Client: A lysine on one of the target's helices reaches out to pair with an aspartate in my nanobody, and I'd like to understand the site around it. The target is a signal-transduction protein from Archaeoglobi containing cAMP-binding and CBS domains, possibly just one domain of it.

Target sequence: MPHNIPVKEIMTREVCTASLEDSLLNASRKMLECGVGSIVVLDNGNPVGIVTEKDILEKVVSRNKTPSEVLLKDIMTTPLIVINPMTSLREAAQIMLKKGIRRLPIVNENRLVGIITDNDILSVSLDLIESNEIKNYKMLLRESEYEDVRFGKCEKCGKFYDNLVEYNGLKLCEDCAELNEG

Starting nanobody: QVQLVESGGGLVQAGGSLRLSCAASGRTSSLGVMAWFRQAPGKEREFVAAVSFLGNTDYADSVKGRFTISRDNAKNTVFLQMNSLKPEDTAVYYCAADLAASIFPDADYYDYWGQGTQVTVSS

This is the structural model for those sequences.
Amino acid sequence: MPHNIPVKEIMTREVCTASLEDSLLNASRKMLECGVGSIVVLDNGNPVGIVTEKDILEKVVSRNKTPSEVLLKDIMTTPLIVINPMTSLREAAQIMLKKGIRRLPIVNENRLVGIITDNDILSVSLDLIESNEIKNYKMLLRESEYEDVRFGKCEKCGKFYDNLVEYNGLKLCEDCAELNEG
Amino acid sequence: QVQLVESGGGLVQAGGSLRLSCAASGRTSSLGVMAWFRQAPGKEREFVAAVSFLGNTDYADSVKGRFTISRDNAKNTVFLQMNSLKPEDTAVYYCAADLAASIFPDADYYDYWGQGTQVTVSS
């Protein structure tokens, strides 16, 4: 893993959710609208489970059940495995591997605040490798703890960097900051 | 990585009380869940209680009402207040922890373990 960065720095904050009493039909439509392969199930605002494409296949489609007659509470994966926002990317990846899961909801004070996937971790790692190969490698070899680096998402190009600069109130990567000169 | 160190065990008469502590070191962020398990001679390790970073708790039926688990998230320390102790509570008590915040009573769920502290309850 390239960094001990907390998941809160890269997590998806707009989590696709549904309630216990929602039908699978409605939840499936919402999953398509959100563009996701899973949906987090809430009970009065509290995350209690998750419904995945695998759950739908195994518990509904292969059982010849009608989606409009299936409630999420009856097919969701529970108990839900969650992490706190300060969990590092490395730790999140270790949890996914050991527990055999690909998605981790992130909870703060009993509230769902985000979700992170194995693909999210891979995407950030790839961006950092491509943009900061020597610097990132040296930091990993010399430091075992996260340093005070300006990590984040460039507000212009949308990729993750560990060397953001502030330019006219925007957090930009070096390349985007240079393009704004003139 | 993470080291768990238990303290507070010992010998106590039935009806008495003990308070166990477990401190975690070697980690800069809070552990997701911290738990206590116990193992009596000749028996399998069994779940006692757990508390998540979020404040959720769970207890084995055999200790409900008598034991109280709590944690200090800032210090990554978990406590087990054991009241109204019975001879059947005699065991080695192990501190366990995991990075995920979910509570599971299965010992195989937890990645980190202490070496244990002996609790002996005399009749």

Consultant: That is the target's Lys99, paired with the binder's Asp98 in CDR3, numbering sequentially along each chain rather than by an antibody scheme. The site includes the helix from Glu91 to Lys99, a loop from Pro79 to Asn84, and the area around Val107. Every structure and verdict here is a computational prediction, not a laboratory measurement.

Client: What happens with Tyr109 to Lys in CDR3?

Consultant: It is disfavored by the calculation. Tyr109 rests against the target's Lys99 and hydrogen-bonds to it through the backbone, while the mutant has no reliable placement. Trading the ring for a positive charge beside another lysine probably costs packing and adds repulsion.

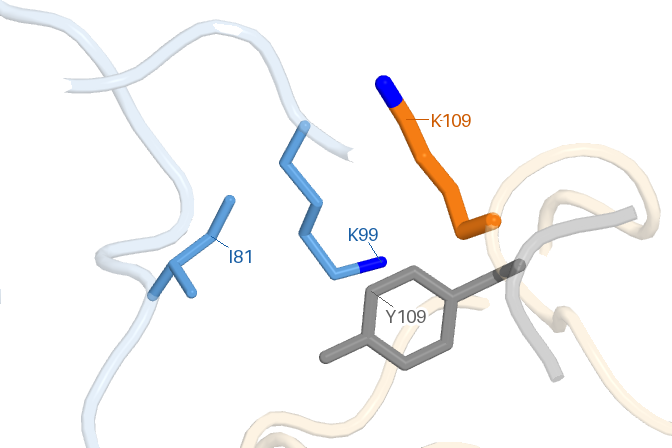
Tyr109 to Lys near the target's Ile81 and Lys99, with the old side chain gray, the new one orange and target residues blue. In every panel, a dashed line is a polar contact in that particular model; the discussion ignores those that don't recur across predictions.

Client: And Asp98 to Gln?

Consultant: The calculation disfavors it. Glutamine is polar but neutral, so it cannot preserve the salt bridge to the target's Lys99, and no dependable pose emerges. The charge seems to matter.

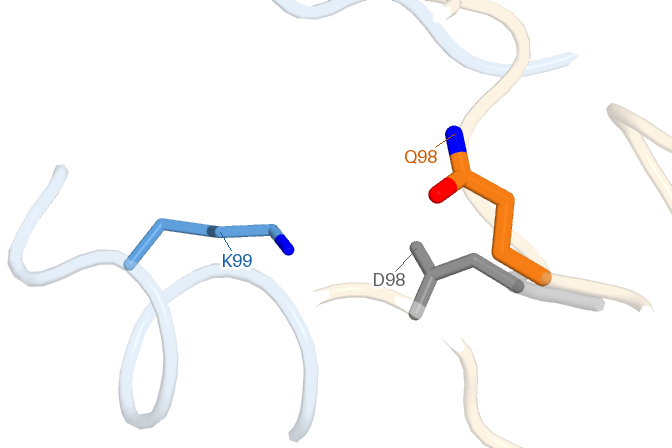
Asp98 to Gln beside the target's Lys99.

Client: What about Ser30 to Thr in CDR1?

Consultant: The calculation is indifferent. The backbone of Ser30 hydrogen-bonds to the target's Asn84, whereas threonine makes no consistent contact, so that bond looks dispensable. The starting design remains the current lead.

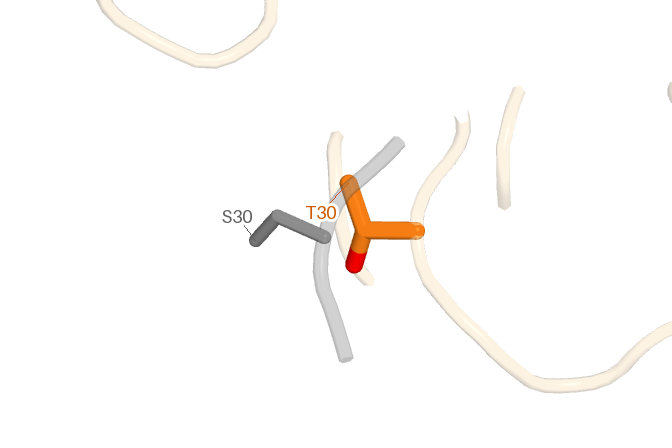
Ser30 to Thr, with no target residue close enough to be drawn.

Client: Suppose Ser30 to Thr comes with Asn56 to Ser in CDR2 and Phe104 to Ile in CDR3.

Consultant: That candidate is favored and becomes the current lead. Thr30 only grazes the target's Asn84. Ser56 hydrogen-bonds to the target's Asn110, which Asn56 merely brushed, and Ile104 keeps phenylalanine's hydrophobic contact with Pro79 while giving up Ile81. Thr30 changes little alone, but I can't assign the gain to any one mutation.

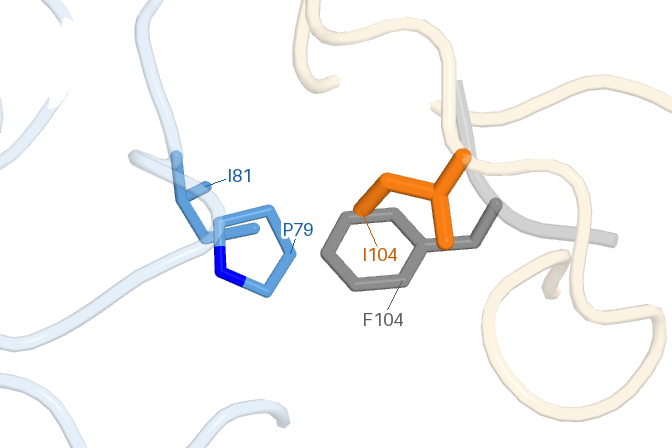
Phe104 to Ile beside the target's Pro79 and Ile81.

Client: On that background, how does Leu54 to Tyr in CDR2 fare?

Consultant: The calculation favors it, so it is carried forward. Leucine lies against the target's Val107 and Asn108, and tyrosine against Val107 and Asn110, although the binder's Ser56 loses its hydrogen bond. A ring with a polar tip may suit this mixed surface in the present setting.

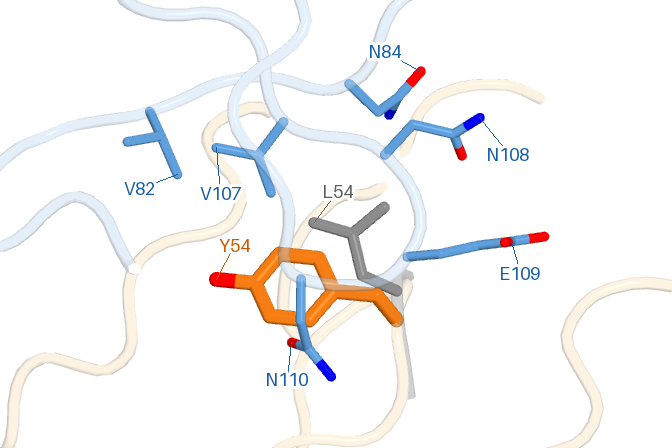
Leu54 to Tyr among target residues including Val107, Asn108 and Asn110.

Client: What does Asp98 to Tyr do?

Consultant: It is strongly disfavored. The salt bridge with the target's Lys99 gives way to an uncertain pose. Glutamine and tyrosine differ greatly in shape but both lack a negative charge, which suggests the ion pair helps anchor CDR3.

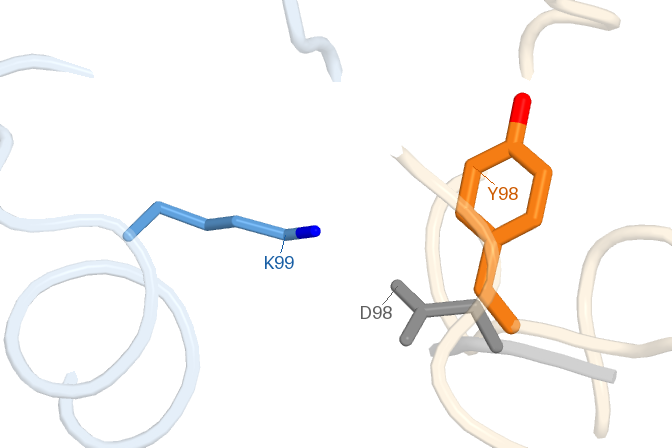
Asp98 to Tyr beside the target's Lys99.

Client: How about Thr30 to Tyr together with Ile104 to Val?

Consultant: This pair is disfavored by the calculation. In the current lead, Thr30 hydrogen-bonds to the target's Glu91, and tyrosine exchanges that for contact with Met86. The shorter Val104 hardly reaches the target's Pro79, which isoleucine covers. Either loss could be responsible.

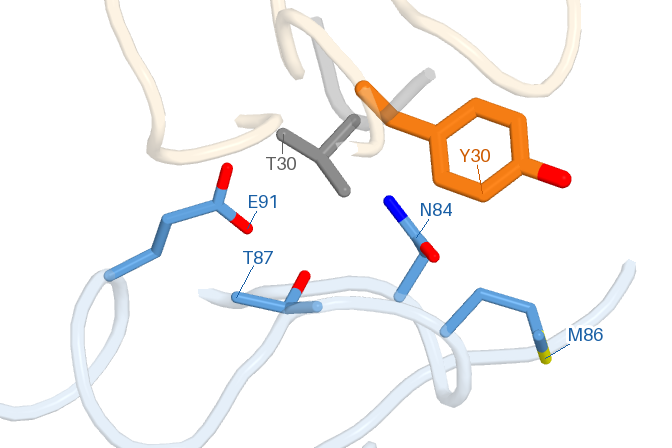
Thr30 to Tyr near the target's Asn84, Met86, Thr87 and Glu91.

Client: And Arg27 to Thr in CDR1?

Consultant: It comes out about even, and the current lead keeps arginine. Arg27, initially paired with the target's Glu91, now hydrogen-bonds to Asn4. Threonine holds no lasting contact, and the binder's Ser102 also slips off Ile81. With its shifting partners, Arg27 appears peripheral.

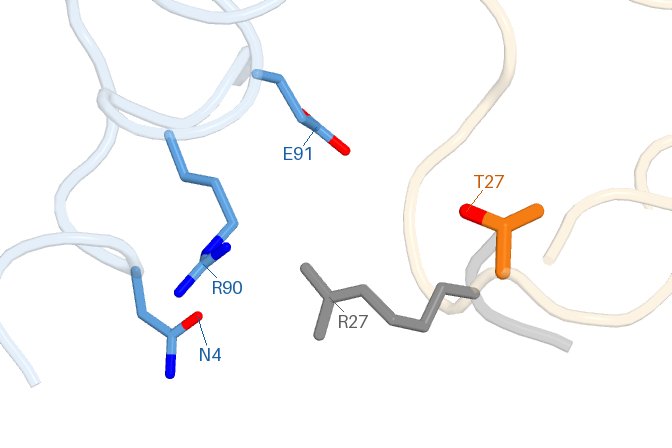
Arg27 to Thr near the target's Asn4, Arg90 and Glu91.

Client: What about Leu99 to Val with Asp111 to Trp, both in CDR3?

Consultant: The calculation disfavors that heavily. The binder's Leu99 nestles against Glu91 and Ile95 on the target helix, and Asp111 lightly touches Lys98, but the mutant cannot be placed with confidence. Valine may be too short, or tryptophan too bulky where an acid faced a lysine.

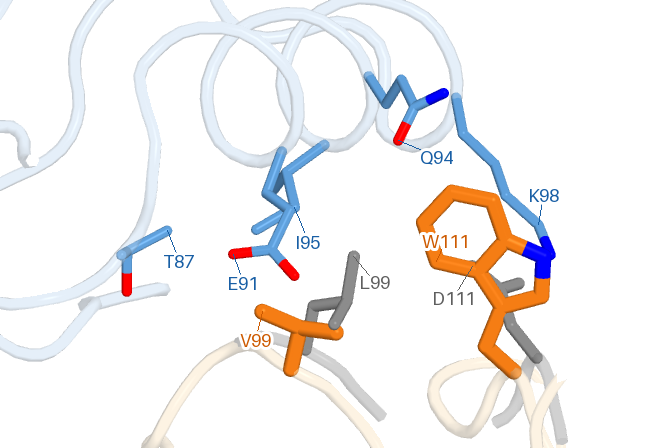
Leu99 to Val and Asp111 to Trp along the target's Glu91, Gln94, Ile95 and Lys98.

Client: And Leu99 to Asp with Ala100 to Gly?

Consultant: Strongly disfavored as well. Both original side chains touch the target's Ile95, and without them there is no trustworthy pose. Aspartate would put a negative charge beside that hydrophobic residue and Glu91, while glycine removes a methyl group and may loosen the loop. Their effects can't be separated here.

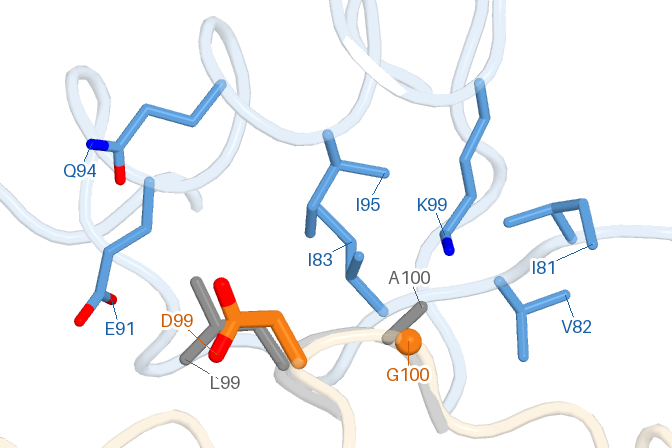
Leu99 to Asp and Ala100 to Gly, laid onto the earlier design's pose, near the target's Ile81, Glu91 and Ile95.

Client: How does Ser102 to Met in CDR3 compare?

Consultant: The calculation disfavors it. Serine hydrogen-bonds to the target backbone at Leu80 and Val82 and touches Ile81. Methionine lies on Pro79 and Ile81 without those bonds, and the binder's Ile104 loses Pro79. Thr30 gains a backbone bond to the target's Asn84, and Phe53 picks up Val82 and Ile83, but these apparently don't replace a small hydroxyl fitted to exposed backbone.

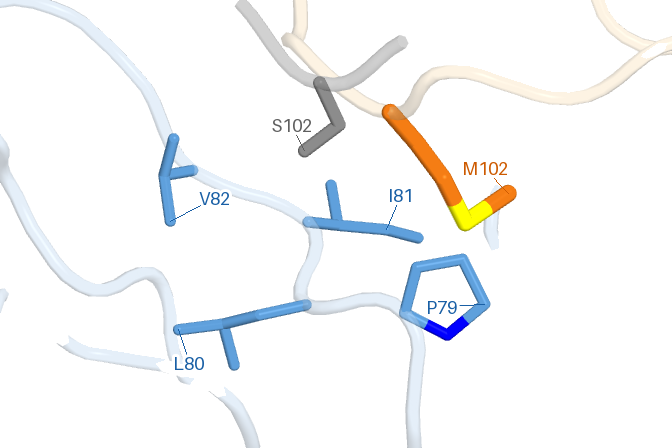
Ser102 to Met beside the target's Pro79, Leu80, Ile81 and Val82.

Client: What about Ala100 to Met?

Consultant: This one is favored, giving a new current lead. Alanine touches the target's Ile95, whereas methionine extends to Ile81 and Lys99, plausibly filling the space between loop and helix with a flexible, nonpolar chain. The binder's Tyr109 also gains Pro79. In CDR2, Tyr54 shifts from the target's Val107 and Asn110 to Asn84, which Phe53 largely releases.

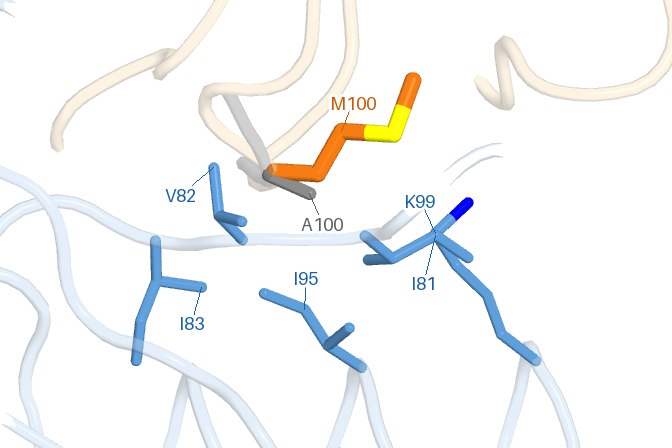
Ala100 to Met among the target's Ile81, Val82, Ile83, Ile95 and Lys99.

Client: What if we change Ser56 to Asn, as in the starting design?

Consultant: The calculation sees little difference, so serine stays. Here either residue hydrogen-bonds to the target's Asn110. That hints that Ser56 isn't the main reason for the earlier three-mutation gain, though the background has changed.

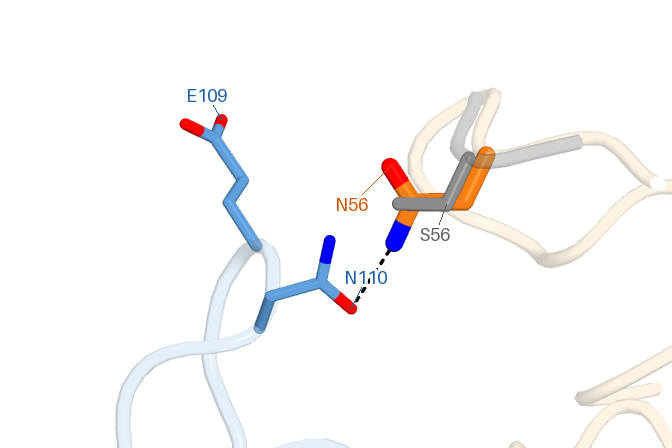
Ser56 to Asn beside the target's Glu109 and Asn110.

Client: And Phe53 to Val in CDR2?

Consultant: It is neither favored nor disfavored, and the current lead stands. Valine settles against the target's Asn84, which phenylalanine only skims, and the binder's Tyr54 regains Val107, adding a hydrogen bond to its backbone. The contacts don't explain why the outcome stays level.

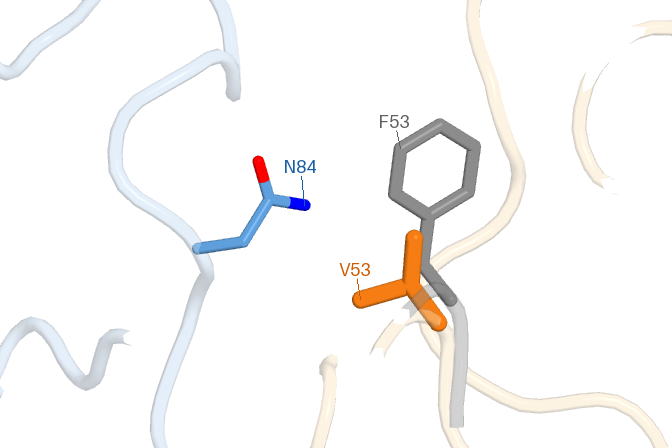
Phe53 to Val beside the target's Asn84.

Client: What happens with Ser29 to Asn, Phe53 to Asn and Ala101 to His together?

Consultant: They are disfavored by a wide margin, with no convincing pose. Ser29 and Phe53 have only glancing contacts with the target's Glu91 and Asn84, respectively. Ala101 sits against the target's Val82 and Ile83 and forms a backbone-to-backbone hydrogen bond with Val82. I suspect histidine crowds that close approach, but this candidate doesn't isolate it.

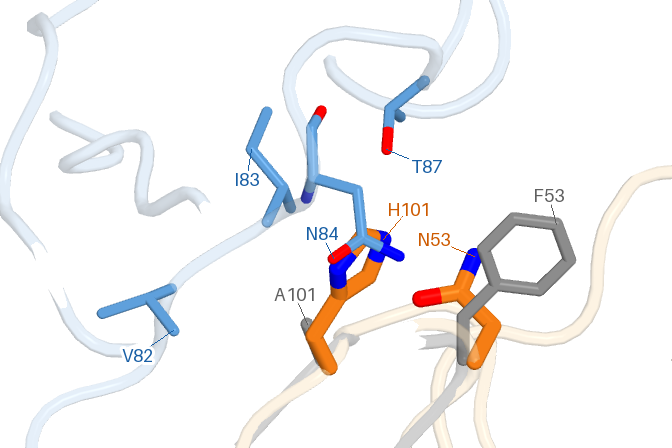
Ala101 to His and Phe53 to Asn, laid onto the earlier design's pose, near the target's Val82, Ile83, Asn84 and Thr87.

Client: How about Phe53 to Val combined with Tyr54 to Leu?

Consultant: The calculation favors the combination, which becomes the current lead. Val53 closes up on the target's Asn84, and Leu54 contacts Asn84 and Val107 where tyrosine contacted Asn84 and Glu109. The binder's Leu99 also gains Gln94. Since Val53 alone is neutral, leucine seems to make the difference, at least beside valine. Tyrosine's earlier advantage suggests that the preference at 54 depends on the rest of the binder.

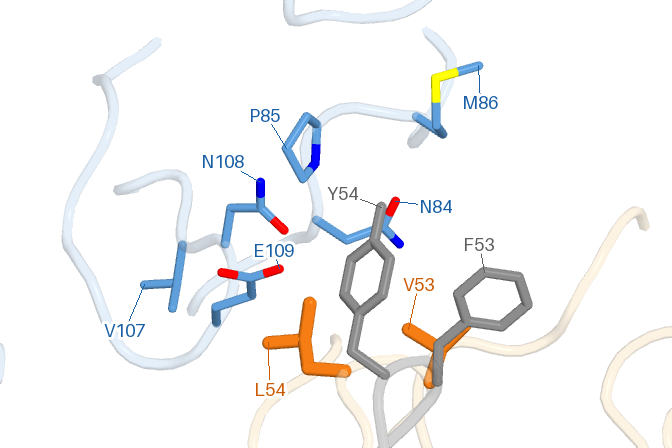
Tyr54 to Leu and Phe53 to Val near target residues including Asn84, Val107 and Glu109.

Client: And Met100 to Ala on that background?

Consultant: Disfavored, so methionine stays. Alanine returns to the target's Ile95 and gives up Ile81 and Lys99, while the binder's Tyr109 trades packing on Pro79 for Lys99. Changing the residue in either direction thus supports the longer side chain.

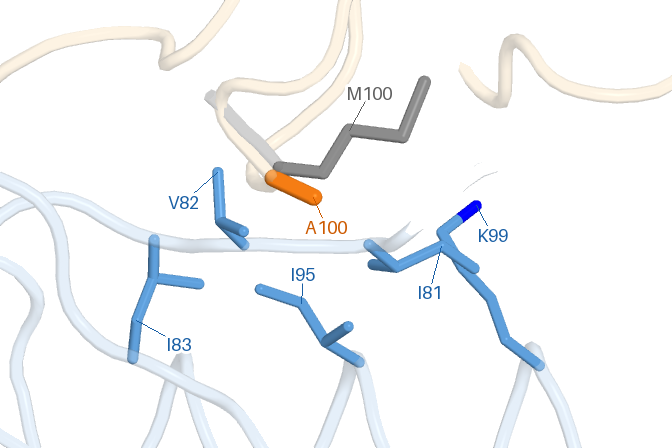
Met100 to Ala among the target's Ile81, Val82, Ile83, Ile95 and Lys99.

Client: Which design comes out best overall?

Consultant: The current lead, carrying Ser30 to Thr, Phe53 to Val, Asn56 to Ser, Ala100 to Met and Phe104 to Ile, with leucine back at 54. The calculation strongly favors it over the start and predicts its interface with confidence.

Final nanobody: QVQLVESGGGLVQAGGSLRLSCAASGRTSTLGVMAWFRQAPGKEREFVAAVSVLGSTDYADSVKGRFTISRDNAKNTVFLQMNSLKPEDTAVYYCAADLMASIIPDADYYDYWGQGTQVTVSS

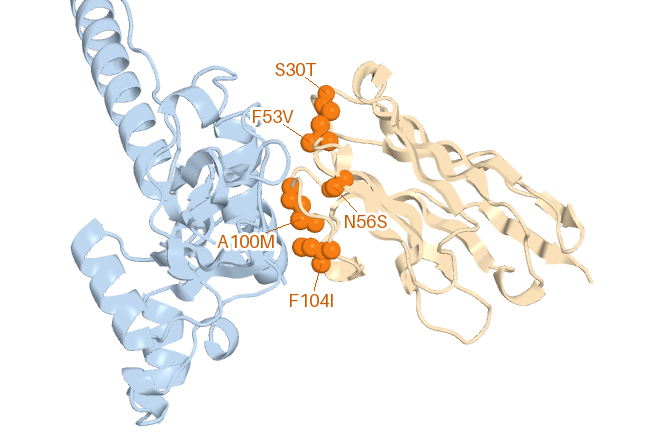
The final complex, with the target pale blue, the binder pale orange and the side chains that differ from the start as orange spheres.

Client: So what does this target want from a binder?

Consultant: The predictions favor a CDR3 that spans the target's helix and loop. On the helix side, that means a negative charge at binder position 98 for the target's Lys99, leucine at 99 against Glu91, Gln94 and Ile95, and a long nonpolar chain at 100 reaching Ile81 and Lys99. Along the loop, they favor a small hydroxyl at 102 for the backbone of Leu80 and Val82, probably a small residue at 101, and isoleucine at 104 over Pro79. The binder's Tyr109 links both sides, while Val53 and Leu54 in CDR2 cover the target's Asn84 and Val107. Binder positions 27 and 56 tolerate the swaps tried, as does 30 between serine and threonine.

The predictions argue against neutralizing the binder's Asp98, putting lysine at 109, replacing the Ser102 hydroxyl with nonpolar bulk, or shortening Met100. Shrinking or charging Leu99 and enlarging Ala101 also look risky, though those changes appear only alongside other mutations.